The target is a SiaC family regulatory phosphoprotein domain-containing protein from Cytophagales.

Target sequence: MLRPLHLERKPDTPAVKFDLNGTLSVAGRSLPENAESFYKPLIDWVDRYADTAEPAVTVLTIELEYFNSSSVKQILMILLKLEELHRKEGKEVQVIWSYNQDDELMEMKGREMESLIDLPFSMQAYSL

Starting antibody Fv, numbered sequentially along each chain: VH: EVQLVESGGGLVKPGGSLKLSCTASGFTFSRSWMSWVRQTPEKRLEWVAFIYPDGGKTYYPDTVKGRFTISRDNAENTLYLQMSSLKSEDTAIYYCARGKDLSLSYWGLGTTLTVSS VL: DIQMTQSPSSLSASLGGRVTITCKASQDIDDSIAWYQHKPGKGPRLLIHYADILLPGIPSRFSGSGSGRDYSFSISNLEPEDVATYYCLQFKGTDSFGAGTKLELK

Predicted complex (target, then binder):
């Protein structure tokens, strides 16, 4: 039985809140020493969720202040699995990419991911 | 469906100039980073130019800097490459591509520039 | 600037066989490498991102691996449509491509 996945925010790893109602979020900083190890539970959870999801709409919010290249790869893997869910009849996935308005690199990474996958993105700039 | 169609290639003498165009459809052109990449006769691929969505920043490798200018017209969904002071080593097939880094996932069919005397 | 050394420059293999192409970066690129297939008269086709992520719609007989500076691309169960030139691209820094590998069938 799939259960909600909640991880508290730490200085170098993001807060994670994956709920069965289709509200998914990753927020904070992503500088894990081993990105594969940190993200494996998230990827495994999303894989199982995509197979069994009850909600018609799933919304993933990514709000990262920082991430390294190995984290970007893991986030792309999560998005690709959610694209599989989006293709199922009666299912929809939306992505909110939230970034600091002065962070051109973070904006560029969000738009690059948008261009690689067939999911609707909402690019949301914030100010500090 | 994403489509990128290059045009404007041809035969030019050394020292000459030529302007390439690329028309885009199937995506929001004004929100996309755009690139030019060329394939030499030796089949090597070389990055040539990169431009920001609003056209405000442009980047070039040293091999073409000062001779080539990338530009865009977001109202016409068109990317340009103005080439001057052409050399024989600029002979190549020139591709328009959407993106930079990860997102060079869509390329046109190419247009051929031949520089010879 | 990051240099990509791709090898071999060409190879010939039998239908149903397996081939491996390598790219070595001049510095650590942290999996920031993509693999492209290019056939004459068509634009390059992106097959693999971030060293080993297979794009949707790309056959599973294509694969990638590696880390740090050393990366490999493999095709198993070779088919006639796999005749092409293959390129790696690093995107850790300013984009640069490997020299390409021409694949032919015996």
């Amino acid at each position: 039985m799939l259960r909600p996945l909640h991880l508290e925010r730490k200085p170098d790893t993001p807060a994670v809140k994956f709920d069965l109602n289709g509200t998914l979020s990753v927020a904070g900083r992503s500088l894990p020493e081993n990105a594969e190890s940190f993200y494996k539970p998230l990827i495994d959870w999303v894989d199982r969720y995509a197979d069994t999801a009850e909600p018609a709409v799933t919304v993933l919010t990514i709000e990262l202040e920082y991430f390294n290249s190995s984290s970007v790869k893991q986030i792309l893997m999560i998005l690709l699995k959610l694209e599989e869910l989006h293709r199922k009849e009666g299912k929809e996935v939306q992505v909110i990419w939230s970034y600091n308005q002065d962070d051109e690199l973070m904006e560029m990474k969000g738009r690059e991911m948008e261009s690689l996958i067939d999911l609707p993105f909402s690019m949301q700039a914030y100010s500090l | 469906e994403v489509q990128l169609v290059e045009s404007g290639g041809g035969l030019v003498k050394p020292g000459g100039s030529l302007k390439l165009s690329c028309t885009a459809s199937g995506f929001t052109f004004s929100r996309s980073w755009m690139s030019w990449v060329r394939q030499t006769p030796e089949k090597r691929l070389e990055w040539v130019a990169f431009i920001y969505p609003d056209g405000g920043k442009t980047y070039y490798p040293d091999t073409v800097k000062g001779r080539f200018t990338i530009s865009r017209d977001n109202a016409e969904n068109t990317l340009y490459l103005q080439m001057s002071s052409l050399k024989s080593e600029d002979t190549a097939i020139y591709y328009c591509a959407r993106g930079k880094d990860l997102s060079l996932s869509y390329w046109g069919l190419g247009t051929t520039l031949t520089v010879s005397s | 600037d990051i240099q990509m050394t791709q090898s071999p420059s060409s190879l010939s293999a039998s239908l149903g066989g397996r081939v491996t192409i390598t790219c070595k970066a001049s510095q650590d690129i942290d999996d920031s490498i993509a693999w492209y297939q290019h056939k004459p008269g068509k634009g390059p086709r992106l097959l693999i991102h971030y060293a080993d992520i297979l794009l949707p719609g790309i056959p599973s007989r294509f694969s990638g691996s590696g880390s740090g500076r050393d990366y490999s691309f493999s095709i198993s169960n070779l088919e006639p449509e796999d005749v092409a030139t293959y390129y790696c691209l690093q995107f850790k820094g300013t984009d640069s491509f490997g020299a390409g590998t021409k694949l032919e069938l015996k």

All structures and binding outcomes here are computed predictions, not measurements.

Bearing VH K57I+K100G+D101Q+S103G, the binder is predicted to bind far less strongly than the starting design, which remains the template. VH K57 and D101 form salt bridges with target E104 and K109 that neutral replacements cannot keep. The mutant has no reliable pose, so this explanation is tentative.

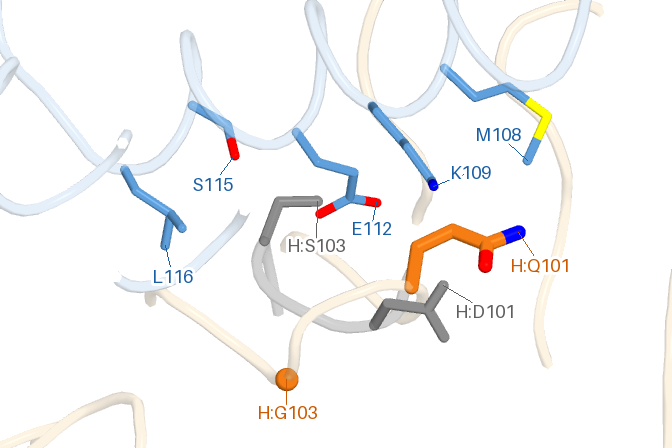
VH D101Q+S103G near target M108, K109, E112, S115 and L116, with old side chains gray, new ones orange and target residues blue. Only one of the repeated predictions is pictured each time, with dashes for its possible hydrogen bonds; only those that persist from model to model count as bonds in the text.

In a word, the prediction for VH Y52S+D101L with VL Y50D+P56K is worse, and by a wide margin. In the template, VL Y50 rests against target V72 and K73, and VL P56 against L80. Charged replacements may suit those nonpolar surfaces poorly, and VH D101 again gives up its charge, but the mutant cannot be placed with confidence.

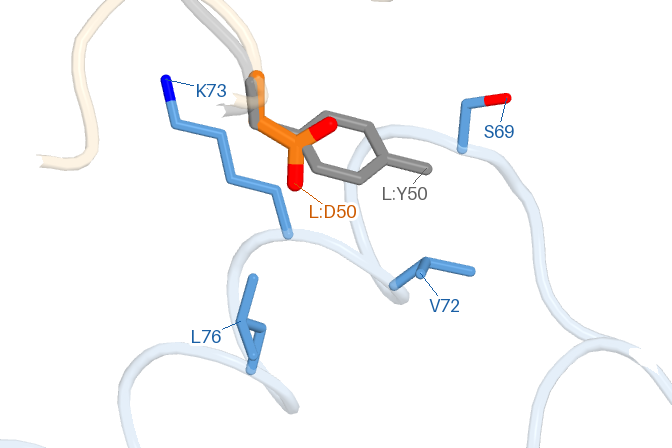
VL Y50D, overlaid on the template pose, near target S69, V72, K73 and L76.

VH R31H+Y52F+S103R with VL L55F is expected to weaken binding greatly. VH R31 pairs with target E114, which a mostly uncharged histidine would do less well. An arginine at VH 103 might also crowd target S115 and L116, which the serine only grazes. Without a dependable pose, neither idea can be checked.

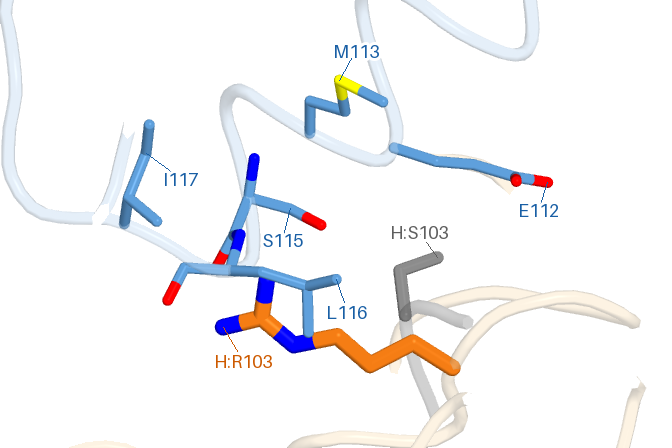
VH S103R, overlaid on the template pose, near target E112, S115 and L116.

VH P53N+S105R with VL I53V is likely a large improvement, and becomes the template. Where VH S105 only brushed the target, the long arginine forms a salt bridge with E83, lies against L116 and hydrogen-bonds to its backbone, despite the nearby positive charge of target R87. VH N53 merely grazes target R111, and VL V53 keeps K73 and M77 but loses L76. The arginine is the most plausible contributor, though it is not tested alone.

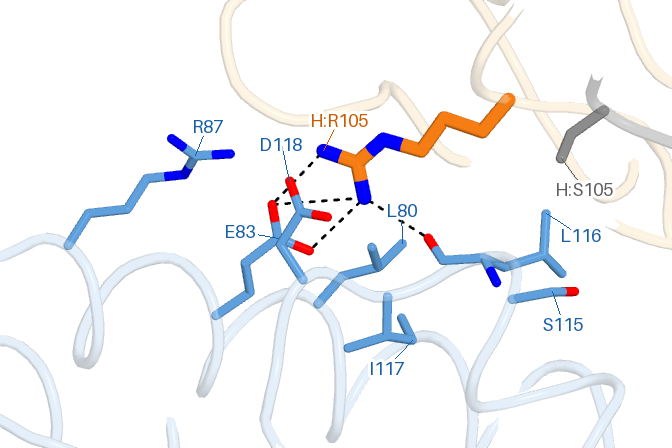
VH S105R near target E83, R87, L116 and D118.

The predicted effect of VH R98Y+L102V+Y106F on target engagement is a sharp reduction. Tyrosine at VH 98 still touches target S115 but loses the arginine's hydrogen bond to that backbone and its salt bridge with D118. VH F106, lacking a hydroxyl, no longer hydrogen-bonds to D118. New packing of VH V102 on target E112 apparently cannot compensate for leaving this aspartate without those polar partners.

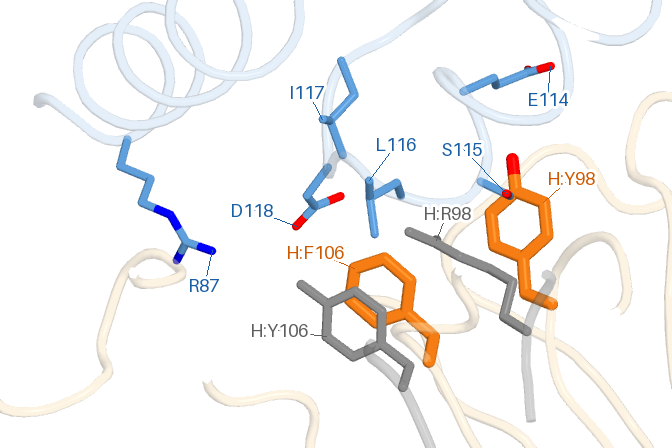
VH R98Y+Y106F near target E114, S115 and D118.

Bearing VH Y52F+R98Y+S103Y+R105S, the binder is predicted to bind much less strongly, and no trustworthy pose emerges. The mutant removes the arginines that pair with target D118 and E83 and grip the backbone of S115 and L116. Their loss is a reasonable explanation, although the bulk added at VH 103 may also matter.

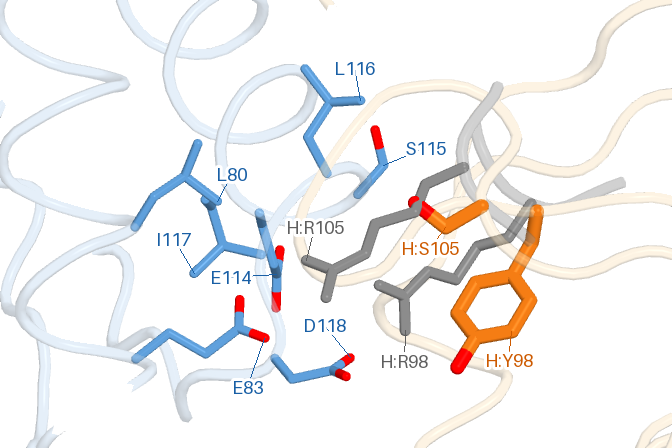
VH R105S+R98Y, overlaid on the template pose, near target E83, S115, L116 and D118.

For VH K100G+D101Q+L104F the computed verdict is better, and this mutant becomes the template. Glycine gives up the salt bridge from VH K100 to target E112, but glutamine removes a negative charge beside that same glutamate, probably easing repulsion. VH 104 makes no lasting contact before or after. VH R31, W33 and Y52 gain contacts with target E114, S115 and M108, while VL loses some. VH K100G+D101Q also appears in the first mutant, so its effect seems to depend on context.

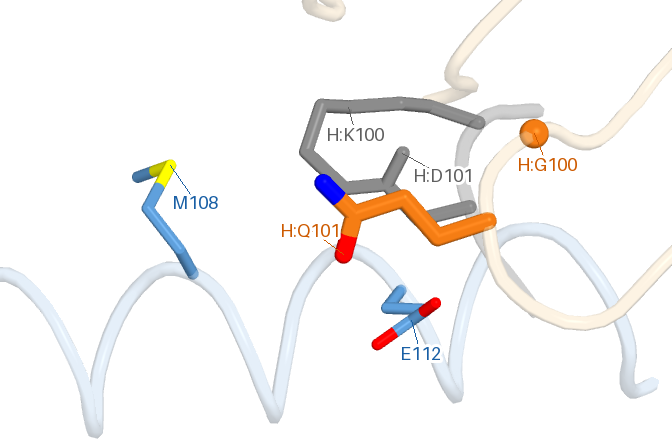
VH K100G+D101Q near target M108 and E112.

VH R31S+W33N+N53P+S103G is expected to leave binding about as it is, and the template stays. The salt bridge from VH R31 to target E114 disappears, but so does its unfavorable proximity to R111, against which VH P53 now packs. VH N33 loses the tryptophan's packing on target M108, R111 and E112 yet keeps the backbone hydrogen bond to S115. Gains and losses may cancel.

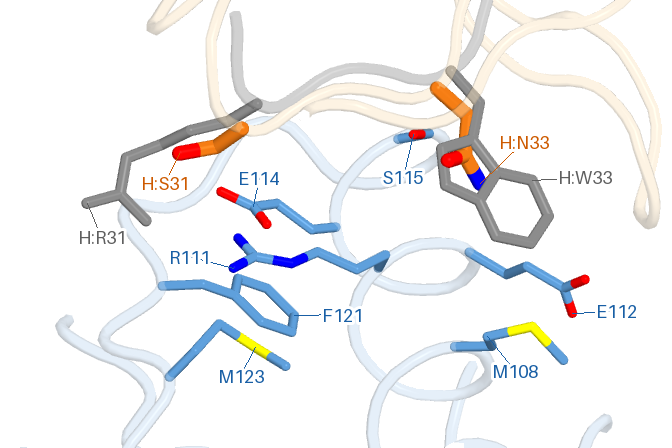
VH R31S+W33N near target M108, R111, E112, E114 and S115.

VH S32I+W33F with VL D31E+D95P is likely an improvement, and is carried forward as the template. Isoleucine packs against target E114 and S115, where serine made only glancing contact. VH F33 loses target M108 but retains R111, E112 and the backbone bond to S115. VL E31 preserves the salt bridge with target K73, and VL 95 makes no persistent contact. VH R98 gains hydrogen bonds to the backbone of target E114 and I117, suggesting a closer fit along this segment.

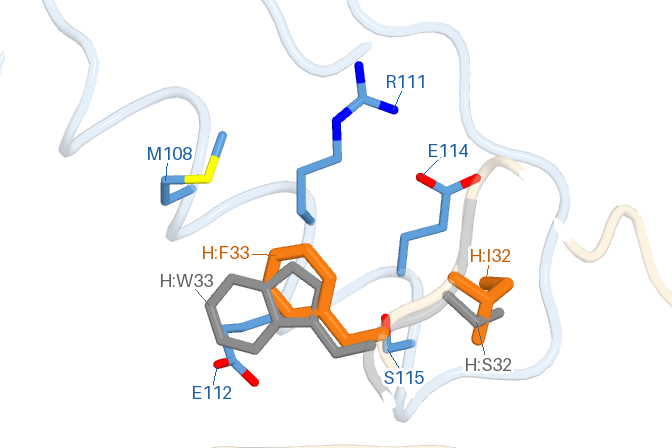
VH W33F+S32I near target R111, E112, E114 and S115.

With VH I32S+F33H and VL D30E+P56E, predicted engagement falls below that of the template. VH loses the isoleucine's packing on target E114 and S115, and the phenylalanine's on R111 and E112. VL E56 trades the proline's contacts with target L80, E83 and E84 for a salt bridge with R87, while VL E30 hydrogen-bonds to S69. The new polar contacts seem not to repay the lost packing.

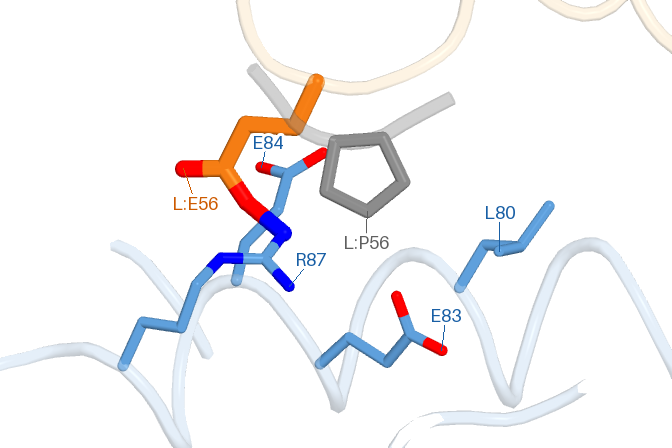
VL P56E near target L80, E83, E84 and R87.

Bearing VH F33N+R105I and VL E31D, the binder is predicted to bind far more weakly. Isoleucine still packs on target L116 but can neither bond to its backbone nor pair with E83. VH N33 retains only faint contacts, whereas VL D31 keeps the salt bridge with target K73. Since an earlier mutant tolerates asparagine at VH 33, suspicion falls mainly on VH 105, though this time the bond from VH 33 to target S115 is lost too.

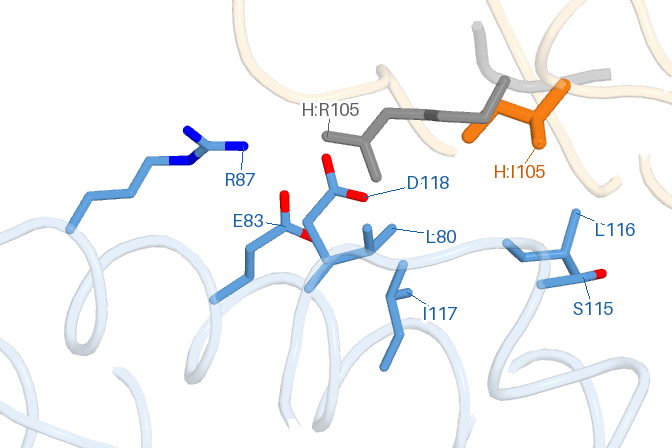
VH R105I near target E83, R87 and L116.

The prediction for VH Y52W+R105L+Y106S is, in short, much worse. Like isoleucine, leucine at VH 105 preserves only the packing on target L116. Serine at VH 106 no longer reaches target D118. VH W52 adds contact with target E104 while keeping M108, but this appears to be a poor exchange for the polar bonds removed.

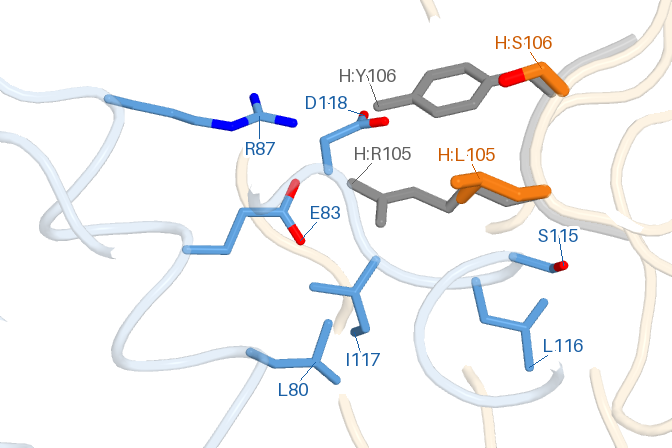
VH R105L+Y106S near target E83, L116 and D118.

VH I32R+R98P with VL D52N+L55Q is expected to weaken binding. VH R32 keeps the isoleucine's packing and adds a salt bridge with target E114. Proline at VH 98, however, cannot donate hydrogen bonds to the target backbone or pair with D118, and is a likely source of the loss. VL N52 reduces a salt bridge with target K73 to a hydrogen bond, while VL 55 still only skims L80.

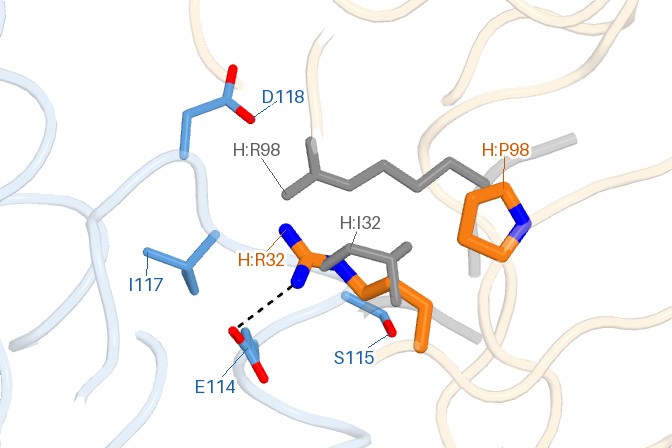
VH I32R+R98P near target E114, S115, I117 and D118.

VH Y52N+G56S+S103G is likely neutral, and the template is retained. VH 52 loses its packing on target M108, VH 56 makes no steady contact in either form, and VH 103 still grazes L116. New packing of VH N53 on target R111 and VH L102 on M113 may offset the loss, or M108 may contribute little.

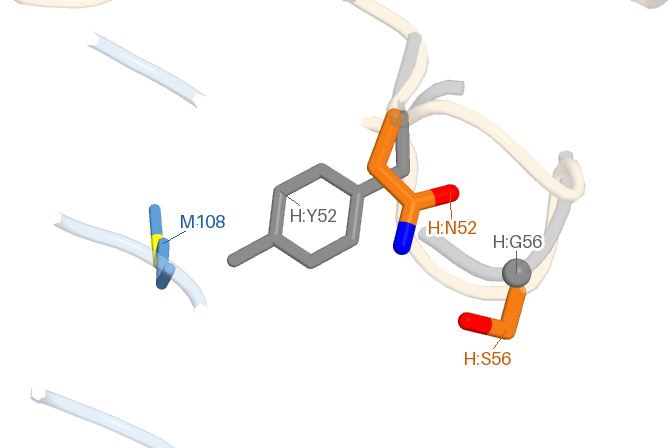
VH Y52N+G56S near target M108.

The best design overall carries VH S32I+W33F+P53N+K100G+D101Q+L104F+S105R and VL D31E+I53V+D95P. It is predicted to bind far better than the starting design, with a confidently modelled interface.

Final sequence: VH: EVQLVESGGGLVKPGGSLKLSCTASGFTFSRIFMSWVRQTPEKRLEWVAFIYNDGGKTYYPDTVKGRFTISRDNAENTLYLQMSSLKSEDTAIYYCARGGQLSFRYWGLGTTLTVSS VL: DIQMTQSPSSLSASLGGRVTITCKASQDIDESIAWYQHKPGKGPRLLIHYADVLLPGIPSRFSGSGSGRDYSFSISNLEPEDVATYYCLQFKGTPSFGAGTKLELK

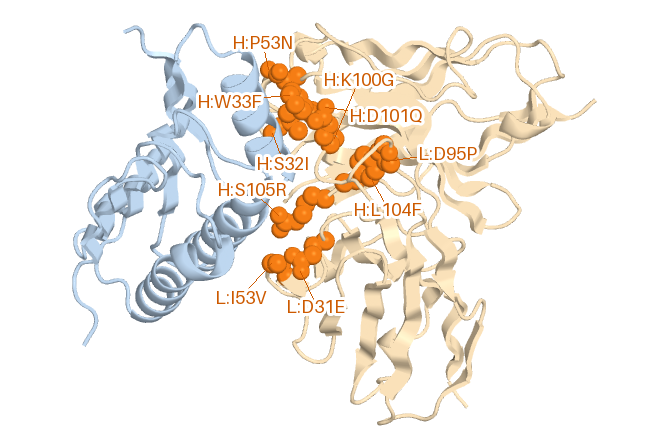
The final complex, with the target pale blue, the binder pale orange and side chains that differ from the start as orange spheres.

The predictions favor a binder that grips target E114 to D118 through both backbone and side chains. Arginine suits VH 98 and VH 105, where it hydrogen-bonds to that backbone and pairs with target D118 and E83 respectively, and tyrosine suits VH 106, where its hydroxyl also engages D118. Every mutant that replaces one of these is predicted to bind more weakly, although always alongside other swaps.

Around this core, the predictions favor isoleucine at VH 32 and phenylalanine at VH 33 for packing on target R111 to S115, and neutral glutamine at VH 101 beside E112. On VL, the best design keeps acidic residues at 31 and 52 for target K73, with Y50, V53 and P56 covering the helix from target V72 to E84. VH 52 and a small residue at VH 103 appear to leave some room for variation. The changes to avoid are purely hydrophobic substitutes for the core's polar groups and, less certainly, bulk at VH 103 or charge in place of VL Y50 and P56.